The target is an archaeal protein containing the N-terminal TPP-binding domain of thiamine pyrophosphate (TPP) enzymes, and the sequence used may be just one domain of it. The site is formed mostly by loops, with a few helix and strand residues, and combines exposed tyrosines with positively charged side chains.

Target sequence: MNKLDLTDYDIIVGVPCSKFKNILDYSNCIIVTREDEGVALAVGAYLSGKKPLVFVQSSGFMNTLDILTSLCKPYGIKIPLLISLRTKPEHHEFCGMITEDLLKLLRLVEGKDYFLVRE

The binder is a 116-residue nanobody, starting from: EVQLVESGGGLVQAGGSLRLSCAASGSLSDSVYLGWYRQAPGKQRVVVASINILGVIQYSNSVKGRFTISRDNAKNTVYLQMNSLKPEDTAVYYCWLETLLSIDYWGQGTQVTVSS

Predicted complex (target, then binder):
């Protein structure tokens, strides 16, 4: 399992989360409004031959499932994800609890396809 | 079912070149990704280069500019041209294929040893 090395990526895009403050320098990132918008931009970068990384919190991961399953998977477009697992406050609890199960169901591998920031 | 057979590994002096080949056979219609991984002694297997079904190529930063992945359109063969080899490139090189359902197939591996 590989550790995250930000120098591996040409473009880092996503939606900020407080869990990323000690990991990302947002002045070097592209900030988007929705997580699936971040994946769509990363797909464009990938198609141009660049290496993207997308950062999202676990609740925002949920809105990326359409583009990941309908575009990325069928066409072999691998978009690495940096995911903050959030179970607090209460409205994050359920999606935080099921995020790892969803990643396994999508057949994604930690250290290869995604990297988790845990509390 | 997919079978991958690598060839072309060996011992080479630093600065030299090698070309690896991988012949793929079997049920290839579901393949979405094809490429090369390597595993150095005591390290994890890591990606070197890949081609997806759209023809998009990706390289690890450690090999970009030195290695070239290519595919034979008439055959199910993928190549890795390795130039300007360094001792750090010493590893077992594996051909790799990934299917739509994220099933990975691996070749047997071919040893590449770069002497200083």
């Amino acid at each position: 399992m590989n550790k995250l090395d930000l120098t591996d990526y040409d473009i880092i895009v996503g939606v900020p989360c407080s869990k990323f403050k000690n990991i990302l320098d947002y002045s070097n990132c592209i900030i988007v409004t929705r997580e699936d918008e971040g994946v769509a931009l990363a797909v464009g970068a990938y198609l141009s031959g660049k290496k993207p990384l997308v950062f999202v919190q676990s609740s925002g991961f949920m809105n990326t499932l359409d583009i990941l399953t309908s575009l990325c998977k069928p066409y072999g477009i691998k978009i690495p994800l940096l995911i903050s697992l959030r179970t607090k406050p209460e409205h994050h609890e359920f999606c935080g609890m099921i995020t790892e199960d969803l990643l396994k169901l999508l057949r994604l591998v930690e250290g290869k396809d995604y990297f988790l920031v845990r509390e | 079912e997919v079978q991958l057979v690598e060839s072309g590994g060996g011992l080479v002096q630093a600065g030299g070149s090698l070309r690896l080949s991988c012949a793929a056979s079997g049920s290839l219609s579901d393949s979405v990704y094809l490429g090369w991984y390597r595993q150095a002694p005591g390290k994890q297997r890591v990606v070197v280069a890949s081609i997806n079904i759209l023809g998009v190529i990706q390289y690890s930063n450690s090999v970009k500019g030195r290695f070239t992945i290519s595919r034979d359109n008439a055959k199910n063969t993928v190549y890795l041209q390795m130039n300007s080899l360094k001792p750090e490139d010493t590893a077992v090189y594996y051909c790799w294929l990934e299917t739509l359902l994220s099933i990975d197939y691996w070749g047997q591996g071919t040893q590449v040893t770069v002497s200083s």

Residues are numbered sequentially along each chain, not by an antibody scheme. All structures and binding effects here come from computation, not measurement.

At the outset, the binder's CDR1 and CDR2 loops meet the target's Tyr46 and its loop from Lys73 to Lys78. CDR2 also reaches Lys50 and Lys51, while CDR3 faces Lys73, Pro74, Lys78, Arg107 and Lys112. Each design makes substitutions in the reference, the best binder so far.

## Design 1

What happens when the binder's Asn52 is changed to Leu and Ile57 to Met?

Result: Binding is far less likely, by the model, and no reliable pose emerges. In the reference, Asn52 of CDR2 hydrogen-bonds to the target's Tyr46 and the backbone of Tyr75 and Gly76, whereas Ile57 only grazes Gly49. Leucine cannot make those bonds, so it is the likelier cause, though it is not tested alone.

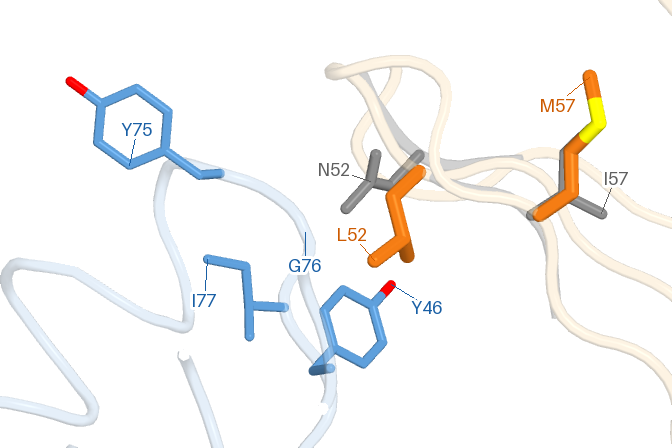
Asn52 to Leu and Ile57 to Met, overlaid on the reference pose near the target's Tyr46, Tyr75 and Gly76, with old side chains gray, new ones orange and target residues blue. These views use one predicted model apiece and draw its polar contacts as dashes; the discussion ignores those that don't recur across predictions.

## Design 2

How does Tyr33 to Met, in CDR1, affect the interface?

Result: This design is predicted to bind more tightly and becomes the reference. Methionine gives up the tyrosine's hydrogen bond to the target's Tyr46 but still rests against Gly76 and Lys78. The bond appears dispensable, and a slimmer nonpolar side chain may fit better beside the lysine's hydrocarbon stem.

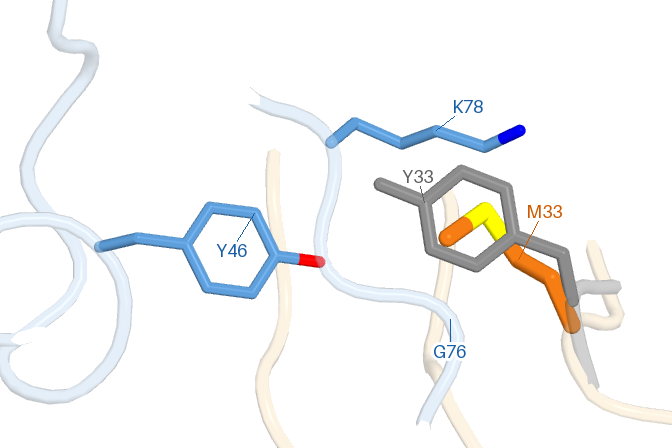
Tyr33 to Met, with the target's Tyr46, Gly76 and Lys78.

## Design 3

What follows from Ile57 to Thr together with Ser102 to Asp?

Result: The modelled interface deteriorates, and the reference stands. Thr57 remains at the fringe, beside the target's Gly49. In CDR3, Asp102 turns the serine's hydrogen bond with Lys73 into a salt bridge and stays against Arg107. A charged group pays more to shed its water, which may offset the new attraction, but either substitution could be responsible.

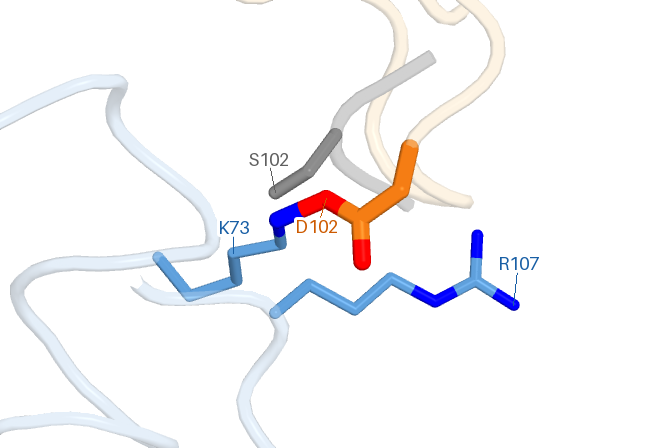
Ser102 to Asp, with the target's Lys73 and Arg107.

## Design 4

How does the binder fare with Val32 to Tyr and Ile53 to Trp?

Result: The pair is expected to reduce affinity sharply, and the model cannot place the binder with confidence. The original Val32, in CDR1, lies on the target's Gly76, and Ile53, in CDR2, on Tyr75. Large rings may not fit so close to this loop.

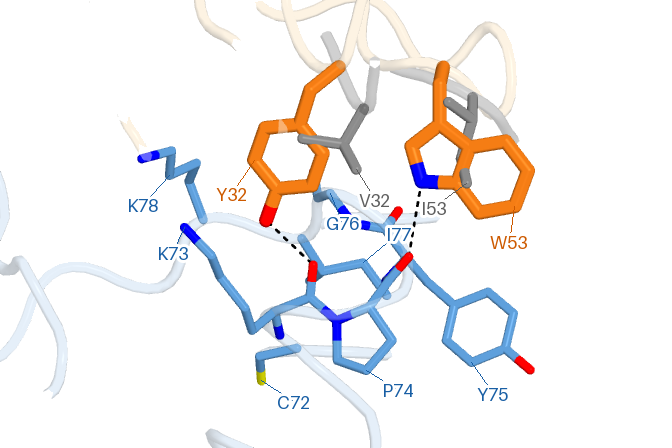
Val32 to Tyr and Ile53 to Trp, beside the target's Cys72 through Lys78.

## Design 5

What do Ile57 to Lys and Leu100 to His do?

Result: Predicted binding is about the same, so the reference stays. Lys57 hardly meets the target's Gly49. In CDR3, His100 only brushes Lys73 and Pro74, where leucine rested on the proline. The binder's framework residue Gln44 gains a hydrogen bond to the backbone of the target's Met1. Both substituted positions seem tolerant, unless the effects cancel.

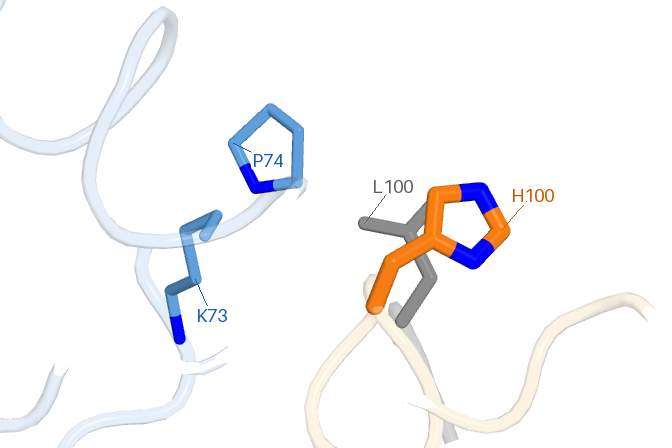
Leu100 to His, with the target's Lys73 and Pro74.

## Design 6

What comes of Val32 to Phe with Ile53 to Gly?

Result: The design is much less likely to bind, by the model, and has no dependable pose. Phenylalanine may crowd the target's Gly76, while glycine removes the side chain that covered Tyr75. An aromatic residue at position 32 is the feature shared with design 4, but position 53 changes in both.

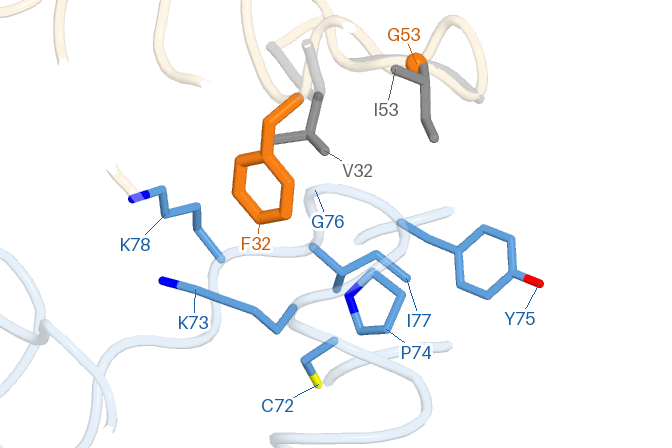
Val32 to Phe and Ile53 to Gly, beside the target's Cys72 through Lys78.

## Design 7

How does CDR2 respond to Leu54 to Met and Gln58 to Phe?

Result: The modelled interface deteriorates greatly. Met54 keeps leucine's contacts with the target's Tyr75 and Ile77 and adds Leu47. Phe58, however, lies on Lys51, giving up glutamine's packing on Tyr46 and its hydrogen bond to the Lys50 backbone. The binder's Tyr59 and Asn61 also lose their hydrogen bonds to Lys51, suggesting that the ring disturbs this edge of the interface.

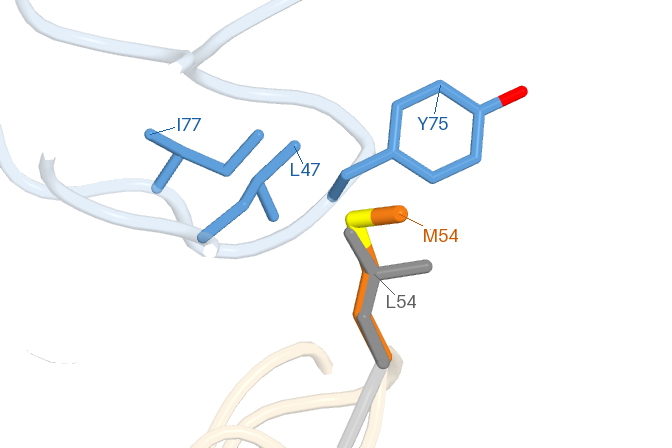
Leu54 to Met, with the target's Leu47, Tyr75 and Ile77.

## Design 8

What is the effect of Ile57 to Leu plus Asp104 to Leu?

Result: Weaker binding is predicted. Position 57 still only skims the target's Gly49. In CDR3, Asp104 has no stable contact in this reference, although it paired with Lys112 in the starting design, and Leu104 merely brushes that lysine. Removing a negative charge near a positive patch may be the cost, though the contacts say little.

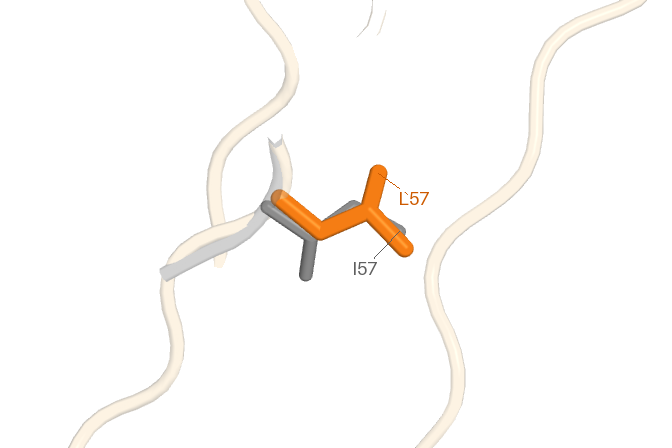
Ile57 to Leu, with no target residue near enough to be drawn.

## Design 9

What about Val32 to Ile combined with Ser102 to Asp?

Result: The combination is expected to reduce affinity. Ile32 extends from the target's Gly76 to Lys73. Asp102 forms salt bridges with Lys73 and Arg107, and the binder's Glu98 also pairs with Lys73. These gains do not explain the decline. Asp102 is common to this design and design 3, which casts suspicion on it without isolating it.

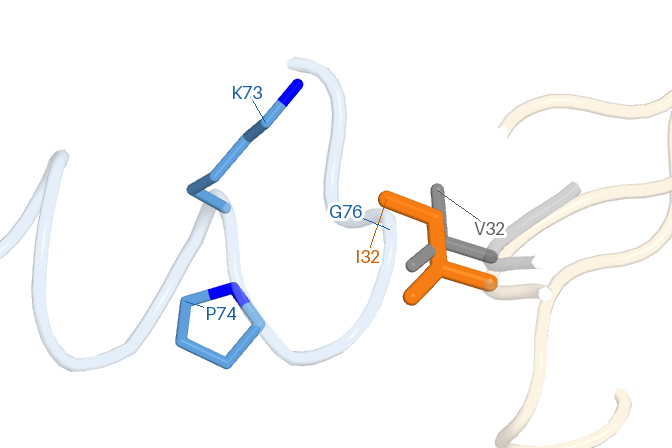
Val32 to Ile, with the target's Lys73, Pro74 and Gly76.

## Design 10

Where do Asn52 to Trp and Ile53 to Val lead?

Result: The model finds no convincing pose and rates binding far less likely. Valine only trims the side chain lying on the target's Tyr75, but tryptophan replaces the small amide that bonds to the backbone of Tyr75 and Gly76. As in design 1, losing Asn52 is the plausible cause.

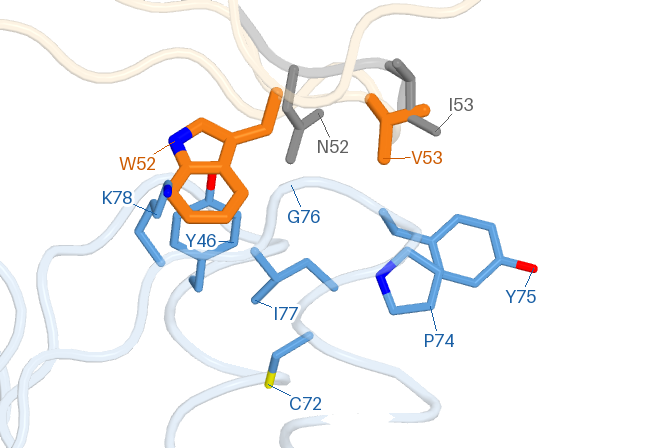
Asn52 to Trp and Ile53 to Val, overlaid on the reference pose near the target's Tyr46, Tyr75 and Gly76.

## Design 11

What does Ser102 to Gln do on its own?

Result: The binder is predicted to bind more weakly. Glutamine lies against the target's Lys73 and Arg107 and hydrogen-bonds to Lys78 and the Arg107 backbone, but loses serine's bond to Lys73. Together with the aspartate designs, this suggests that a small side chain suits the spot better than a larger one making extra contacts.

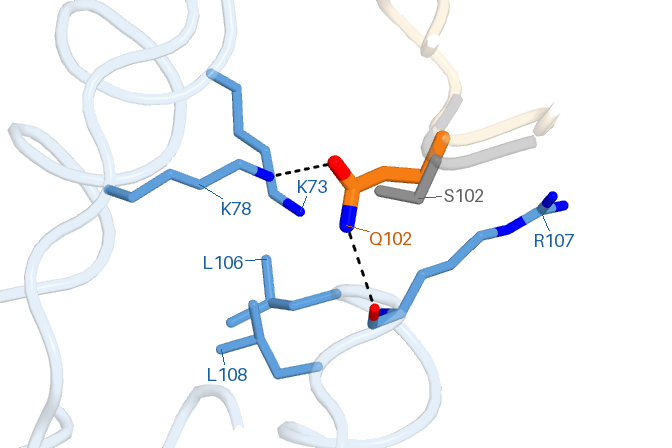
Ser102 to Gln, with the target's Lys73, Lys78 and Arg107.

## Design 12

How do Met33 to Leu and Asp104 to Glu work out?

Result: The modelled interface improves, and both substitutions enter the reference. Leu33 stays on the target's Lys78 but leaves Gly76, and the binder's Asn52 loses its hydrogen bond to Tyr46. Glu104, a carbon longer than aspartate, reaches Lys112 to form a salt bridge. That reach is a reasonable explanation, but the credit cannot be divided.

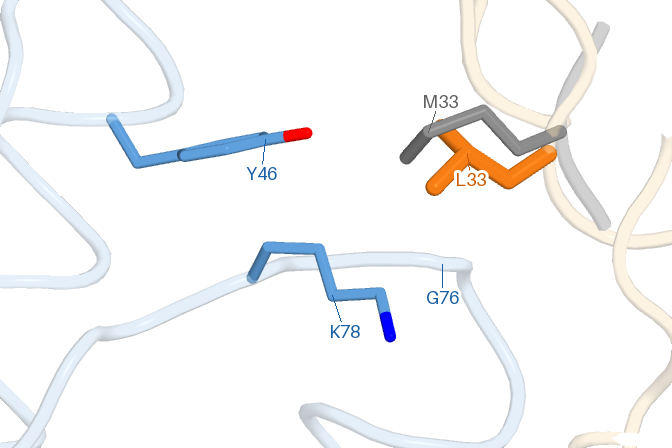
Met33 to Leu, with the target's Tyr46, Gly76 and Lys78.

## Design 13

What changes with Val32 to Thr and Gln58 to Ile?

Result: Expected affinity is essentially unchanged, and neither substitution is kept. The more polar Thr32 only grazes the target's Lys73 through Gly76, where valine sat on Gly76. Ile58 trades the hydrogen bond to the Lys50 backbone for packing across Tyr46, Gly49 and Lys51. A loss may balance a gain, or both may be neutral.

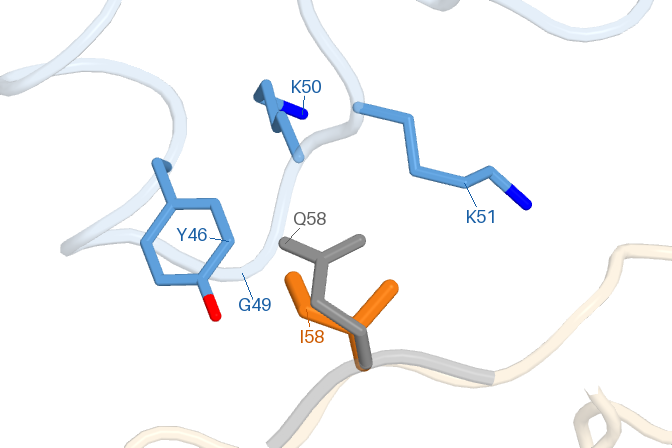
Gln58 to Ile, with the target's Tyr46, Gly49, Lys50 and Lys51.

## Design 14

What happens with Ile57 to Leu and Gln58 to Tyr?

Result: Much weaker binding is predicted, even though the binder's Asn52 regains its bond to the target's Tyr46. Leu57 makes no lasting contact. Tyr58, like the earlier phenylalanine, lies on Lys51 and abandons Tyr46 and the Lys50 backbone. The repeated pattern suggests that rings fit poorly here, though Leu57, also present in design 8, may contribute.

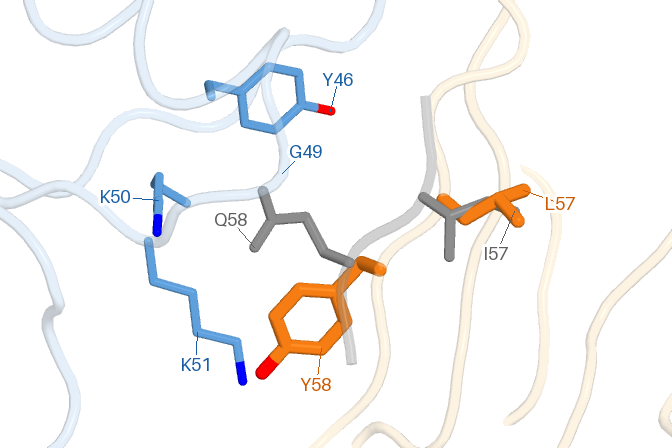
Gln58 to Tyr and Ile57 to Leu, with the target's Tyr46, Gly49, Lys50 and Lys51.

## Design 15

How does the model judge Leu54 to Val with Ser102 to Asn?

Result: The interface deteriorates markedly in the model. Val54 still meets the target's Tyr75. Asn102 keeps serine's contacts with Lys73 and Arg107 and adds a bond to the Arg107 backbone. The binder's Glu98 also gains a salt bridge with Lys112, and its Leu101 settles against Arg107. The contacts do not account for the drop, which may reflect a shorter residue 54, a larger residue 102, or both.

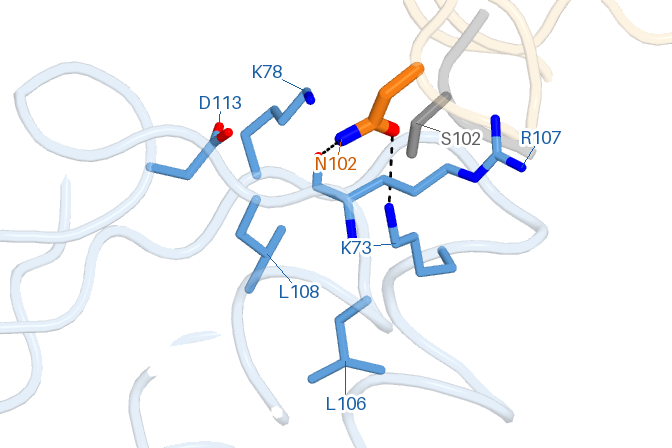
Ser102 to Asn, with the target's Lys73, Lys78 and Arg107.

## Design 16

What does Leu100 to Val do alone?

Result: Predicted binding holds about level, and the reference is retained. Valine rests on the target's Pro74 as leucine does. In keeping with the histidine in design 5, this contact seems to demand no exact shape.

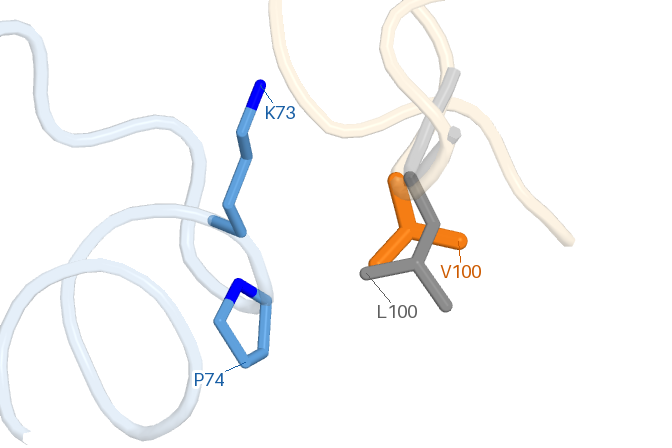
Leu100 to Val, with the target's Lys73 and Pro74.

## Design 17

What results from Gln58 to Ile together with Leu100 to Met?

Result: These substitutions are expected to enhance affinity, and both are kept. Ile58 again spreads over the target's Tyr46, Gly49 and Lys51, while Met100 stays on Pro74. The binder's Gln44 and Asn61 gain hydrogen bonds to the backbone of the target's Asn2 and Thr7, respectively, and its Ser102 now packs against Lys73. The binder may be seated slightly better overall, but neither substitution is tested alone.

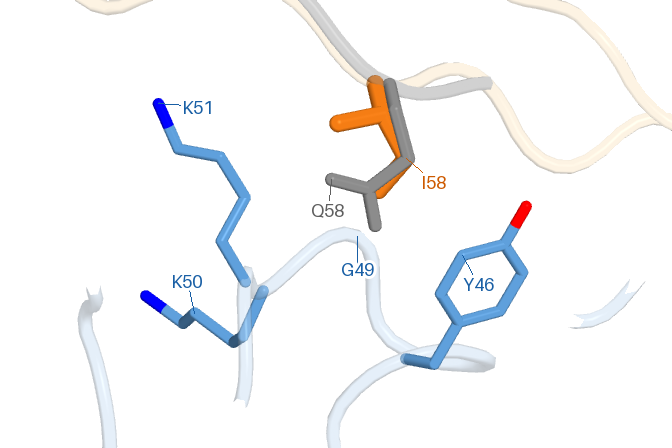
Gln58 to Ile, with the target's Tyr46, Gly49, Lys50 and Lys51.

## What the target wants

Design 17 is the best overall. It has a confidently modelled interface and is predicted to bind far more tightly than the starting nanobody, from which it differs by Tyr33 to Leu, Gln58 to Ile, Leu100 to Met and Asp104 to Glu.

Final sequence: EVQLVESGGGLVQAGGSLRLSCAASGSLSDSVLLGWYRQAPGKQRVVVASINILGVIIYSNSVKGRFTISRDNAKNTVYLQMNSLKPEDTAVYYCWLETMLSIEYWGQGTQVTVSS

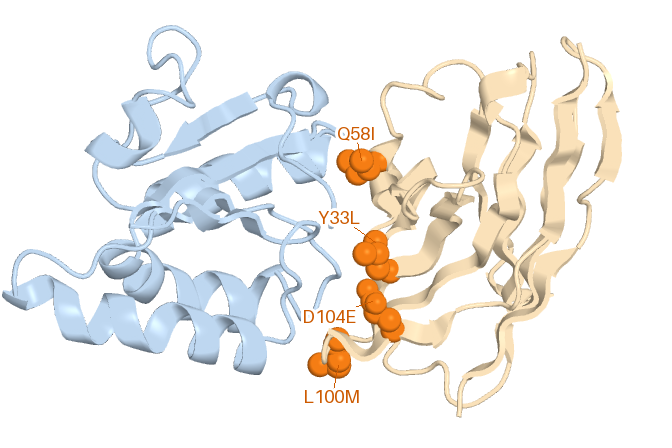
The whole final complex, with the target pale blue, the binder pale orange and side chains that differ from the start as orange spheres.

The predictions favor a close fit around the target's Tyr75 and Gly76, with the binder's Asn52 bonding to their backbone and Val32, Ile53 and Leu54 packing around it. They favor nonpolar, nonaromatic side chains at binder position 33, against the target's Lys78, and at 58, across Tyr46 and Lys51. The binder's Val56 covers Tyr46 and Leu47, while its Tyr59 and Asn61 hold Lys51.

In CDR3, the favored arrangement has Glu98 and Glu104 paired with the target's Lys78 and Lys112, and a small serine at 102 between Lys73 and Arg107. Position 100 accepts several side chains, and 57 has little direct contact.

The predictions argue against replacing Asn52, putting rings at 32 or 58, enlarging Ser102 or removing the acid at 104, although most of this evidence comes from paired substitutions. On this surface, extra hydrogen bonds and salt bridges do not by themselves improve predicted binding.